# A nanobody against an Armillaria repeat protein

The surface covered by this nanobody was a stretch of helices on a tetratricopeptide repeat-domain-containing protein from Armillaria. It offered a mixture of aromatic, aliphatic, polar and acidic side chains, and all three binder loops, CDR1 to CDR3, reached it.

The target sequence: MENIIINEQFRMAFYFNGDWQRAEYMQYKVLETYKDKFEKNHPKILDALSYLASIYWNQGRWKEAEELQLQVLELRNKVLGEEHPDTLTAMANLTCTYQNQGRWKEAEEVGTASLGIAEQSVRRRTS

The starting nanobody: QVQLQESGGGLVQAGGSLRLSCAASGNPFSFNAMGWYRQAPGKEREFVAAIIGVSITYYADSVKGRFTISRDNAKNTVYLQMNSLKPEDTAVYYCASGFGDYWGQGTQVTVSS

Predicted structure:
């Protein structure tokens, strides 16, 4: 348990410095610890999966990033709802992955949908 | 820790142009989606424009064709080019990331007739 904080600190340092391979290694340790502690749909596990997808994304591993991002999006939609900022962030992350794969139509569809939802959500929060 | 810092506001004549900048620092996860919002005196904060990645953009109807959002991924900076400005564009403009998770302090834009 106390090692999770240290592992996250090392992961962040490696990520910030562009050492994606070591960041990935540390993120697997973080994810392993969270899976032992939390249920599979727990927000912390979903956040850890999203972080791993970002590491894959920075390595150019688009298909691996996409797989995790689709999983995170689906589960956040079920747990938090489609208007939740974390769900919308998952849509934006997937959009960027599609763009790097040259899948422009899919990127446009998901990206535009997330921004339209975000506009509506701001109006409700301020009204 | 995400920090957003707007710049480029000021006073401009109607019909003029102004470019706002938003420098983002901190957690890189929050920067895939970035946007601009504004609040005029006595009015509710409203959506202006947003961008995902470098090319997926979305604009409020009131600014379409006049405003352009763009970004420089190398600098984590987002821009709002405002052309054909009108007095009704007068507001404090806020940069936001993560669909409103983080906000800047705002920059004043005043459009005189």
């Amino acid at each position: 348990m106390e090692n999770i904080i240290i592992n996250e600190q090392f992961r962040m340092a490696f990520y910030f410095n562009g050492d994606w391979q070591r960041a990935e290694y540390m993120q697997y340790k973080v994810l392993e610890t969270y899976k032992d502690k939390f249920e599979k749909n727990h927000p912390k596990i979903l956040d850890a999966l999203s972080y791993l997808a970002s590491i894959y994304w920075n390595q150019g591993r688009w298909k691996e990033a996409e797989e995790l991002q689709l999983q995170v999006l689906e589960l956040r939609n079920k747990v938090l709802g489609e208007e939740h900022p974390d769900t919308l962030t998952a849509m934006a992350n997937l959009t960027c992955t599609y763009q790097n794969q040259g899948r422009w139509k899919e990127a446009e569809e998901v990206g535009t949908a997330s921004l339209g939802i975000a506009e509506q959500s701001v109006r409700r929060r301020t009204s | 820790q995400v920090q957003l810092q707007e710049s480029g506001g000021g006073l401009v004549q109607a019909g003029g142009s102004l470019r706002l900048s938003c420098a983002a620092s901190g957690n890189p996860f929050s920067f895939n989606a970035m946007g601009w919002y504004r609040q005029a005196p006595g009015k509710e904060r409203e959506f202006v424009a947003a961008i995902i990645g470098v090319s997926i953009t979305y604009y409020a109807d009131s600014v379409k064709g006049r405003f352009t959002i763009s970004r420089d991924n190398a600098k984590n900076t987002v821009y709002l080019q405002m052309n054909s400005l009108k007095p009704e564009d007068t507001a404090v403009y806020y940069c936001a990331s993560g669909f409103g998770d983080y906000w800047g302090q705002g920059t004043q834009v005043t459009v005189s007739s």

Residues were numbered sequentially along each chain, without an antibody numbering scheme. Every structure and every change in binding described here was predicted by computation, and none was measured. In each round a script mutated the incumbent, the best binder so far, and the variant was compared with it.

## 1. N32H/F99D

Binder N32, in CDR1, hydrogen-bonded to target N93 and lay against C96. Binder F99, in CDR3, covered target L88, T89, A92, S114, L115 and A118. The modelled interaction got much weaker, and no reliable pose emerged. Putting a charge against that largely nonpolar patch was a plausible cause, though the histidine may have contributed.

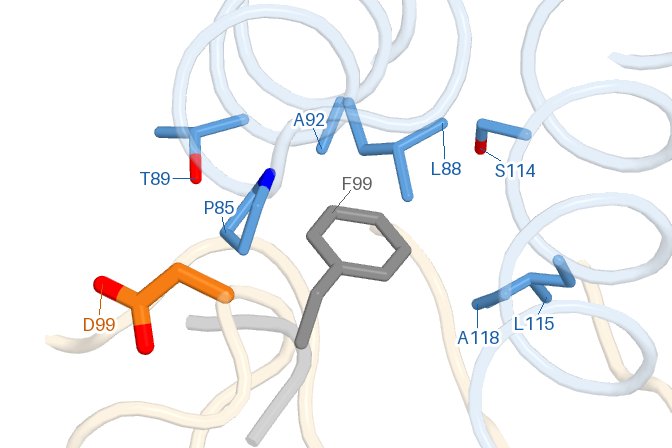
F99D overlaid on the earlier pose near target L88, A92 and L115, with the old side chain gray, the new one orange and target residues blue. Only one of the repeated predictions is pictured each time, with dashes for its possible hydrogen bonds; a bond that most other predictions lack is treated as absent in the text.

## 2. A50S/D101N

In CDR2, A50 rested against target L115, while D101 in CDR3 sat near the like-charged target D86. The pair was predicted to be deleterious. N101 hydrogen-bonded to D86, but S50 only grazed L115, and binder I56 lost target E108. The lost packing may have outweighed the relief from repulsion.

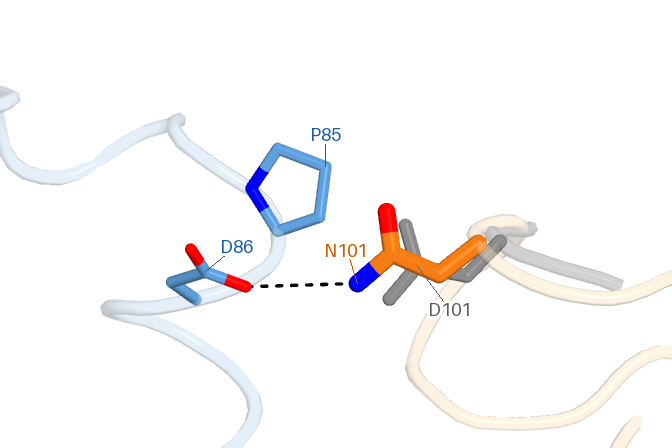
D101N beside target P85 and D86.

## 3. A50I/D101G

The same two positions, facing target L115 and D86, now took a larger hydrophobe and a glycine. The modelled interaction weakened. I50 still met L115, and G101 made no lasting contact. Binder I56 lost target E108 and G111, and Y58 lost G116, suggesting that CDR2 had shifted.

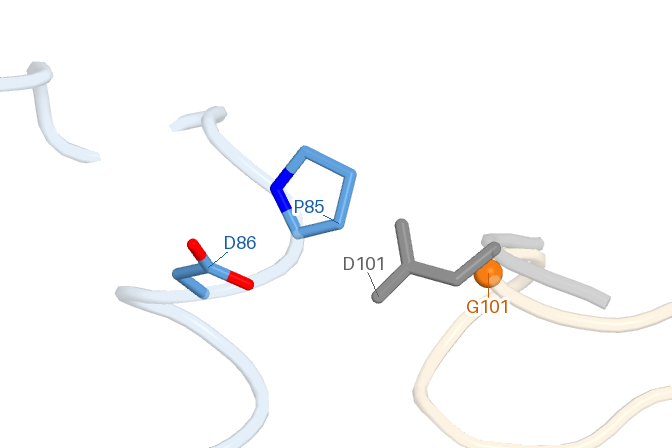
D101G with target P85 and D86.

## 4. Y58V/F99H

Y58, in CDR2, lay along target T112, L115, G116 and E119, hydrogen-bonding to the last. F99 filled the neighbouring nonpolar patch. These mutations were predicted to be deleterious. V58 kept only L115, while H99 lost A92, S114 and L115. Thinner coverage probably cost more than was recovered by a backbone hydrogen bond from H99 to target R125.

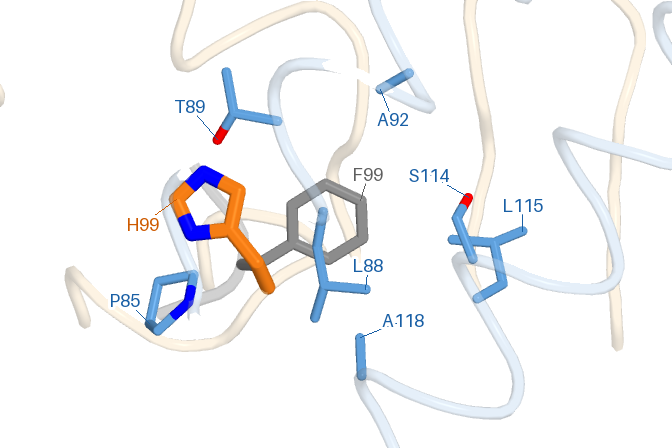
F99H among target L88, T89, L115 and A118.

## 5. I56F/Y58I

Both mutations fell in CDR2, where I56 touched target E108 and G111, and Y58 reached E119. Predicted binding became far weaker, and the binder could not be placed with confidence. Isoleucine could not supply the tyrosine's hydrogen bond, which may have mattered.

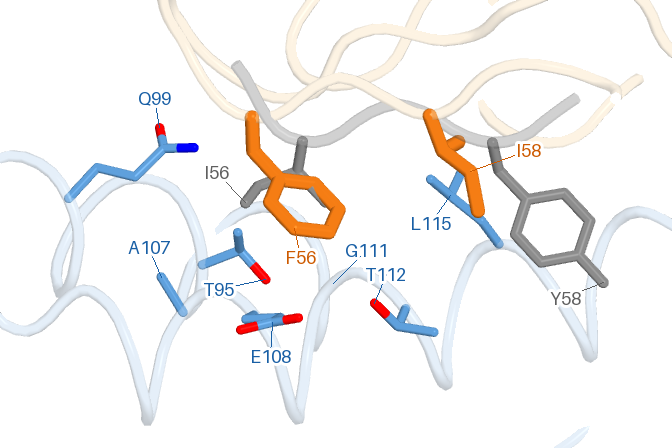
I56F/Y58I near target E108, G111, T112 and L115.

## 6. G53V/D101L

G53, in CDR2, just brushed target C96 and Q99, and D101 faced target D86. The modelled interaction got weaker. Yet V53 settled against C96 and Q99, L101 met P85, and binder I56 gained target A107. These added contacts did not explain the loss.

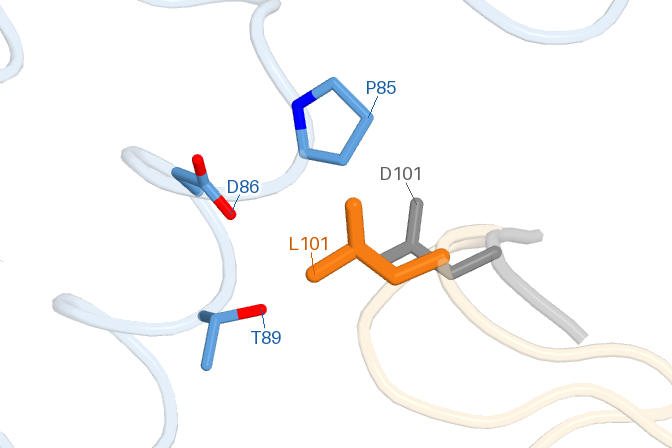
D101L near target P85, D86 and T89.

## 7. F29N/A33L

In CDR1, F29 leaned on target Y51 and S54, and A33 lightly touched A92. The combination was predicted to be strongly deleterious, leaving no trustworthy pose. Either removing a hydrophobic contact or crowding the alanine's site could have been responsible.

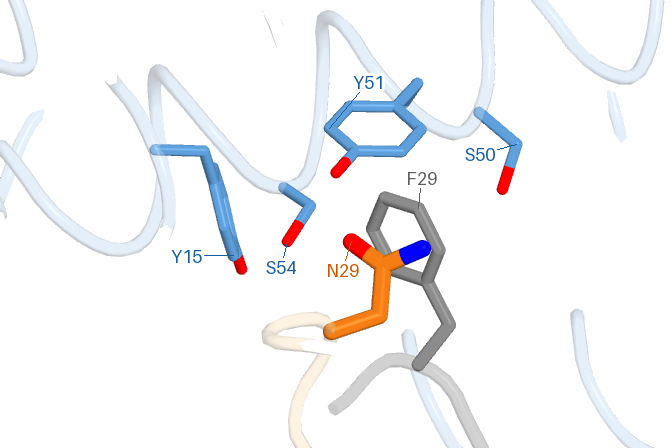
F29N beside target Y15, S50, Y51 and S54.

## 8. N32M/G53Y

N32 supplied the hydrogen bond to target N93, and both it and G53 lay near target C96. The modelled interaction weakened sharply, with no dependable arrangement of the chains. Methionine lacked the amide for that bond, and tyrosine may have been too bulky for a glycine's place.

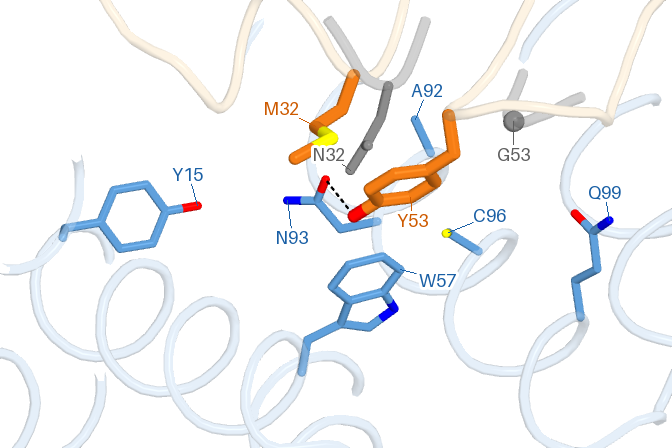
N32M/G53Y around target N93, C96 and Q99.

## 9. I56T/D101F

I56 had rested on target E108 and G111, and D101 beside D86. The prediction for this pair was deleterious. T56 kept G111, lost E108 and hydrogen-bonded to target Q99, as did the backbone of binder I52 and V54. F101 touched target P85. The extra hydrogen bonds evidently did not suffice, and the cause of the loss was unclear.

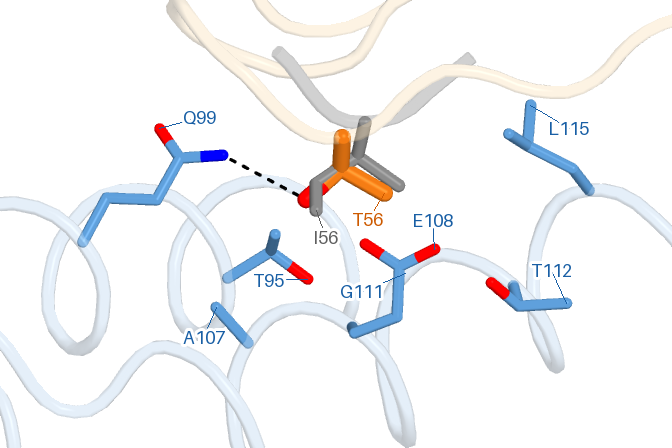
I56T near target Q99, E108 and G111.

## 10. I56F/D101W

Here aromatic rings replaced the same two residues, opposite target E108, G111 and D86. The result was a weaker modelled interaction. F56 spread onto target T112 and L115, and W101 met P85 and R125, but binder Y58 lost G116 and E119, including its hydrogen bond. The new ring at 56 may have displaced the tyrosine. Because F56 allowed a pose here, the collapse in round 5 probably involved Y58I.

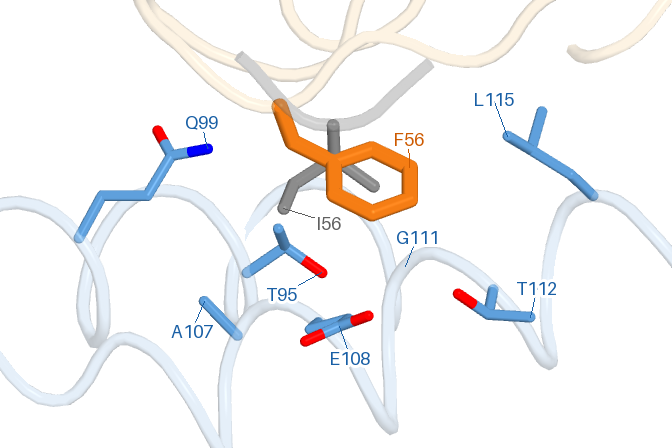
I56F among target E108, G111, T112 and L115.

## 11. S55A/G98Y

S55, in CDR2, hydrogen-bonded to target Q99, while G98, in CDR3, skimmed P85 and T89. Together the mutations were predicted to be neutral. Y98 reached target L115, and the CDR2 backbone took over bonding to Q99. Binder F47, A50 and Y58 lost target E119, L115 and G116, respectively, so gains and losses seemed to cancel.

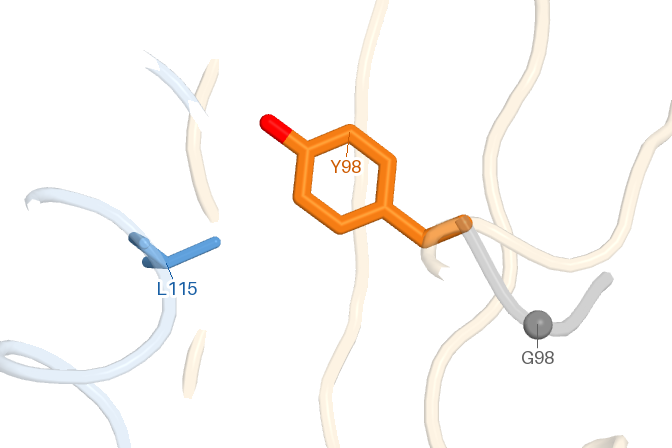
G98Y beside target L115, with the old binder overlaid on the new pose.

## 12. I52M/Y58T

I52, in CDR2, nestled among target A92, T95, G111 and L115, and Y58 extended to E119. The modelled interaction became much weaker, and no credible pose remained. Methionine may have fitted the isoleucine's site poorly, while threonine was probably too short to reach E119.

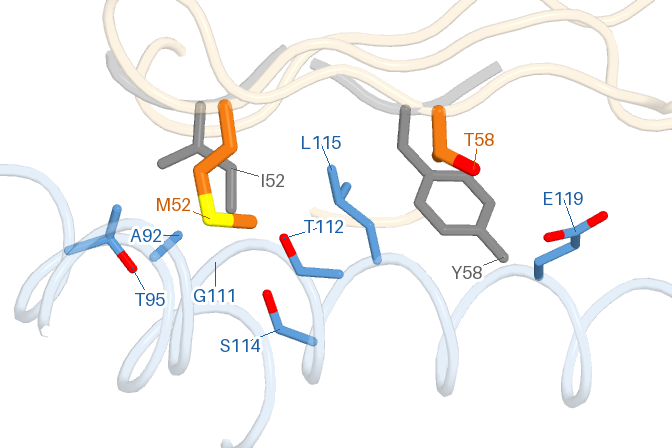
I52M/Y58T near target A92, T95, L115 and E119.

## 13. G98P/D101N

These CDR3 mutations replaced the glycine near target P85 and T89 and the aspartate near D86. The modelled interaction was essentially unchanged. P98 met target L115, and N101 touched P85. The comparison pointed toward A50S as the liability in round 2, although proline could have masked a cost of D101N here.

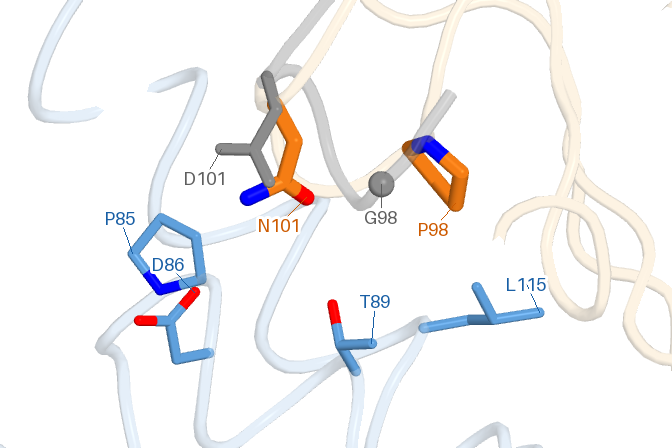
G98P/D101N with target P85, D86, T89 and L115.

## 14. F29V/G53L

F29 had contacted target Y51 and S54, whereas G53 hardly reached C96 and Q99. This pair was predicted to be highly deleterious, and the binder's placement became uncertain. Valine may have been too small at 29, or leucine too large at 53.

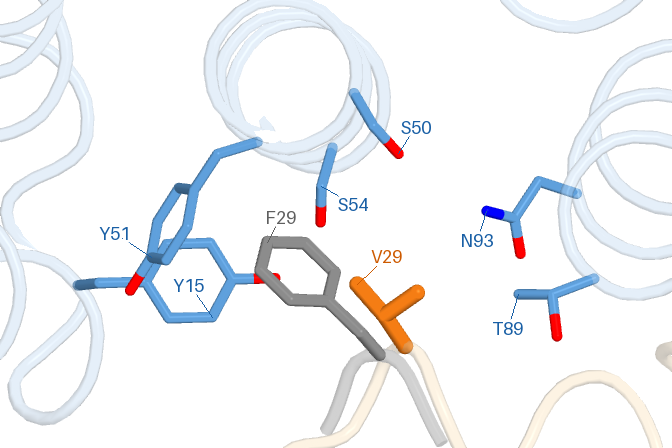
F29V overlaid on the earlier pose, near target Y15, Y51 and S54.

## 15. F29L/F99L

Two phenylalanines became leucines, one facing target Y51 and S54, the other the patch around L88 and L115. The modelled interaction got stronger, and this variant became the incumbent.

L29 lay against target S50 and Y51, and its backbone hydrogen-bonded to N93. L99 retained L88, S114, L115 and A118. New hydrogen bonds joined binder N27 to target Y51 and the binder's G98 backbone to target T89, although A50 lost L115 and I56 lost E108. The leucines may have let both loops settle closer while preserving hydrophobic contact, but neither could be credited alone.

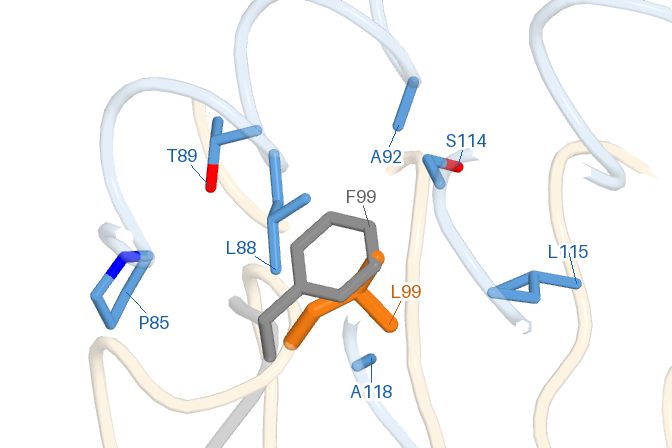
F99L among target L88, S114, L115 and A118.

## 16. F31R/Y58K

F31, in CDR1, had no persistent target contact, while Y58 still hydrogen-bonded to target E119. The pair was predicted to be beneficial and joined the two leucines in the incumbent.

K58 lay along target L115, G116 and E119 and formed a salt bridge with E119. Lysine offered a long nonpolar stem and a charged tip, a combination missing from the valine, isoleucine and threonine tried there. R31 only brushed target F16, making K58 the likelier contributor, though it was never tested alone.

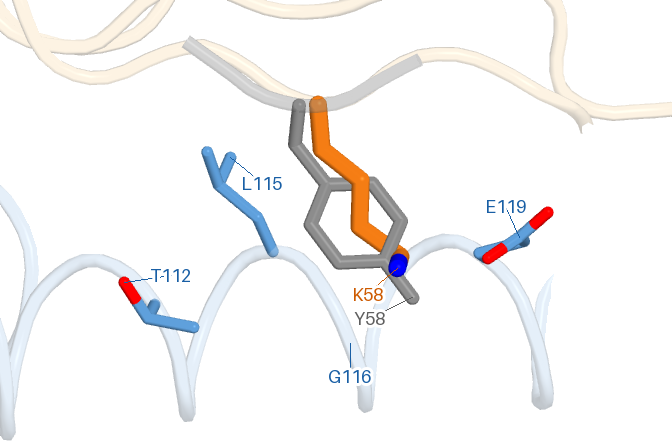
Y58K alongside target L115, G116 and E119.

## 17. L29S/I52M

L29 touched target S50 and Y51, and I52 occupied the site bounded by A92, T95, G111 and L115. The modelled interaction weakened greatly, without a convincing pose. Serine offered little hydrophobic surface, and methionine had now accompanied two collapses, so both were suspects.

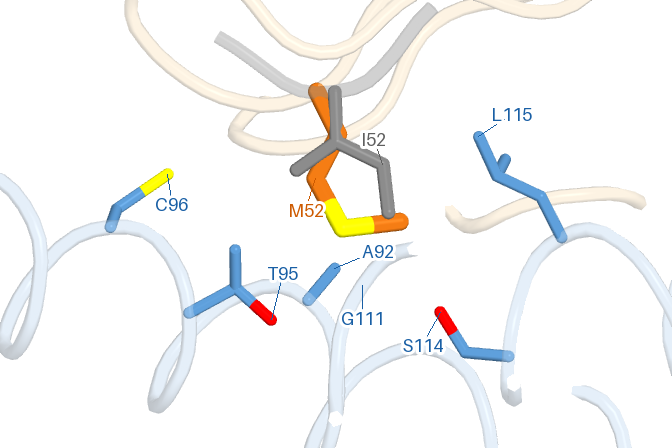
I52M among target A92, T95, G111 and L115.

## 18. L29W/S30R

In CDR1, L29 sat against target S50 and Y51, with a backbone bond to N93, and S30 grazed T89. The mutations were predicted to be beneficial, and both were kept.

W29 preserved the leucine's contacts and added target D47, R76 and T89. R30 formed salt bridges with target D47 and D86, despite lying near the positive R76. Broader packing and charge pairing probably both helped.

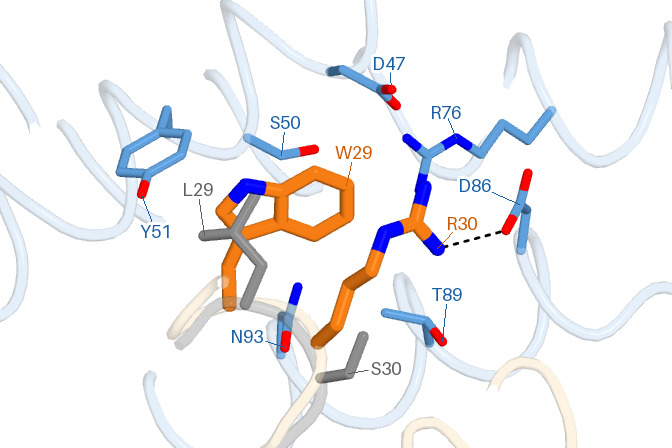
L29W/S30R near target D47, Y51, R76 and D86.

## What the predictions favored

The best design overall came from round 18 and carried F29W/S30R/F31R/Y58K/F99L. Its modelled interaction was far stronger than the starting nanobody's, and its interface was predicted with confidence.

Its sequence: QVQLQESGGGLVQAGGSLRLSCAASGNPWRRNAMGWYRQAPGKEREFVAAIIGVSITKYADSVKGRFTISRDNAKNTVYLQMNSLKPEDTAVYYCASGLGDYWGQGTQVTVSS

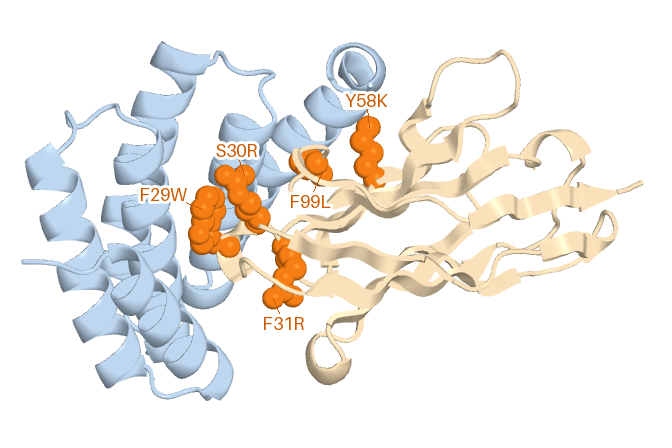
The final complex, with the target pale blue, the binder pale orange and side chains that differ from the start as orange spheres.

The predictions favored hydrophobic side chains at three binder positions: a large one at 29 against target Y51, isoleucine at 52 between A92 and L115, and leucine at 99 against L88, L115 and A118. Long, positive side chains suited the acidic sites, with arginine at 30 meeting target D47 and D86 and lysine at 58 meeting E119. Binder N32 and S55 kept their hydrogen bonds to target N93 and Q99. The framework added support, through Y37 against target V122 and a salt bridge from E44 to target R123.

Since mutations always came in pairs, the warnings were tentative. The predictions argued against small residues at 29, short branched ones at 58, polar ones at 99, methionine at 52, added bulk at 53 and replacing N32. No variant that removed binder D101 improved predicted binding, despite its closeness to target D86. Extra contacts alone were a poor guide: the favored designs kept their hydrophobic anchors and paired charges around them.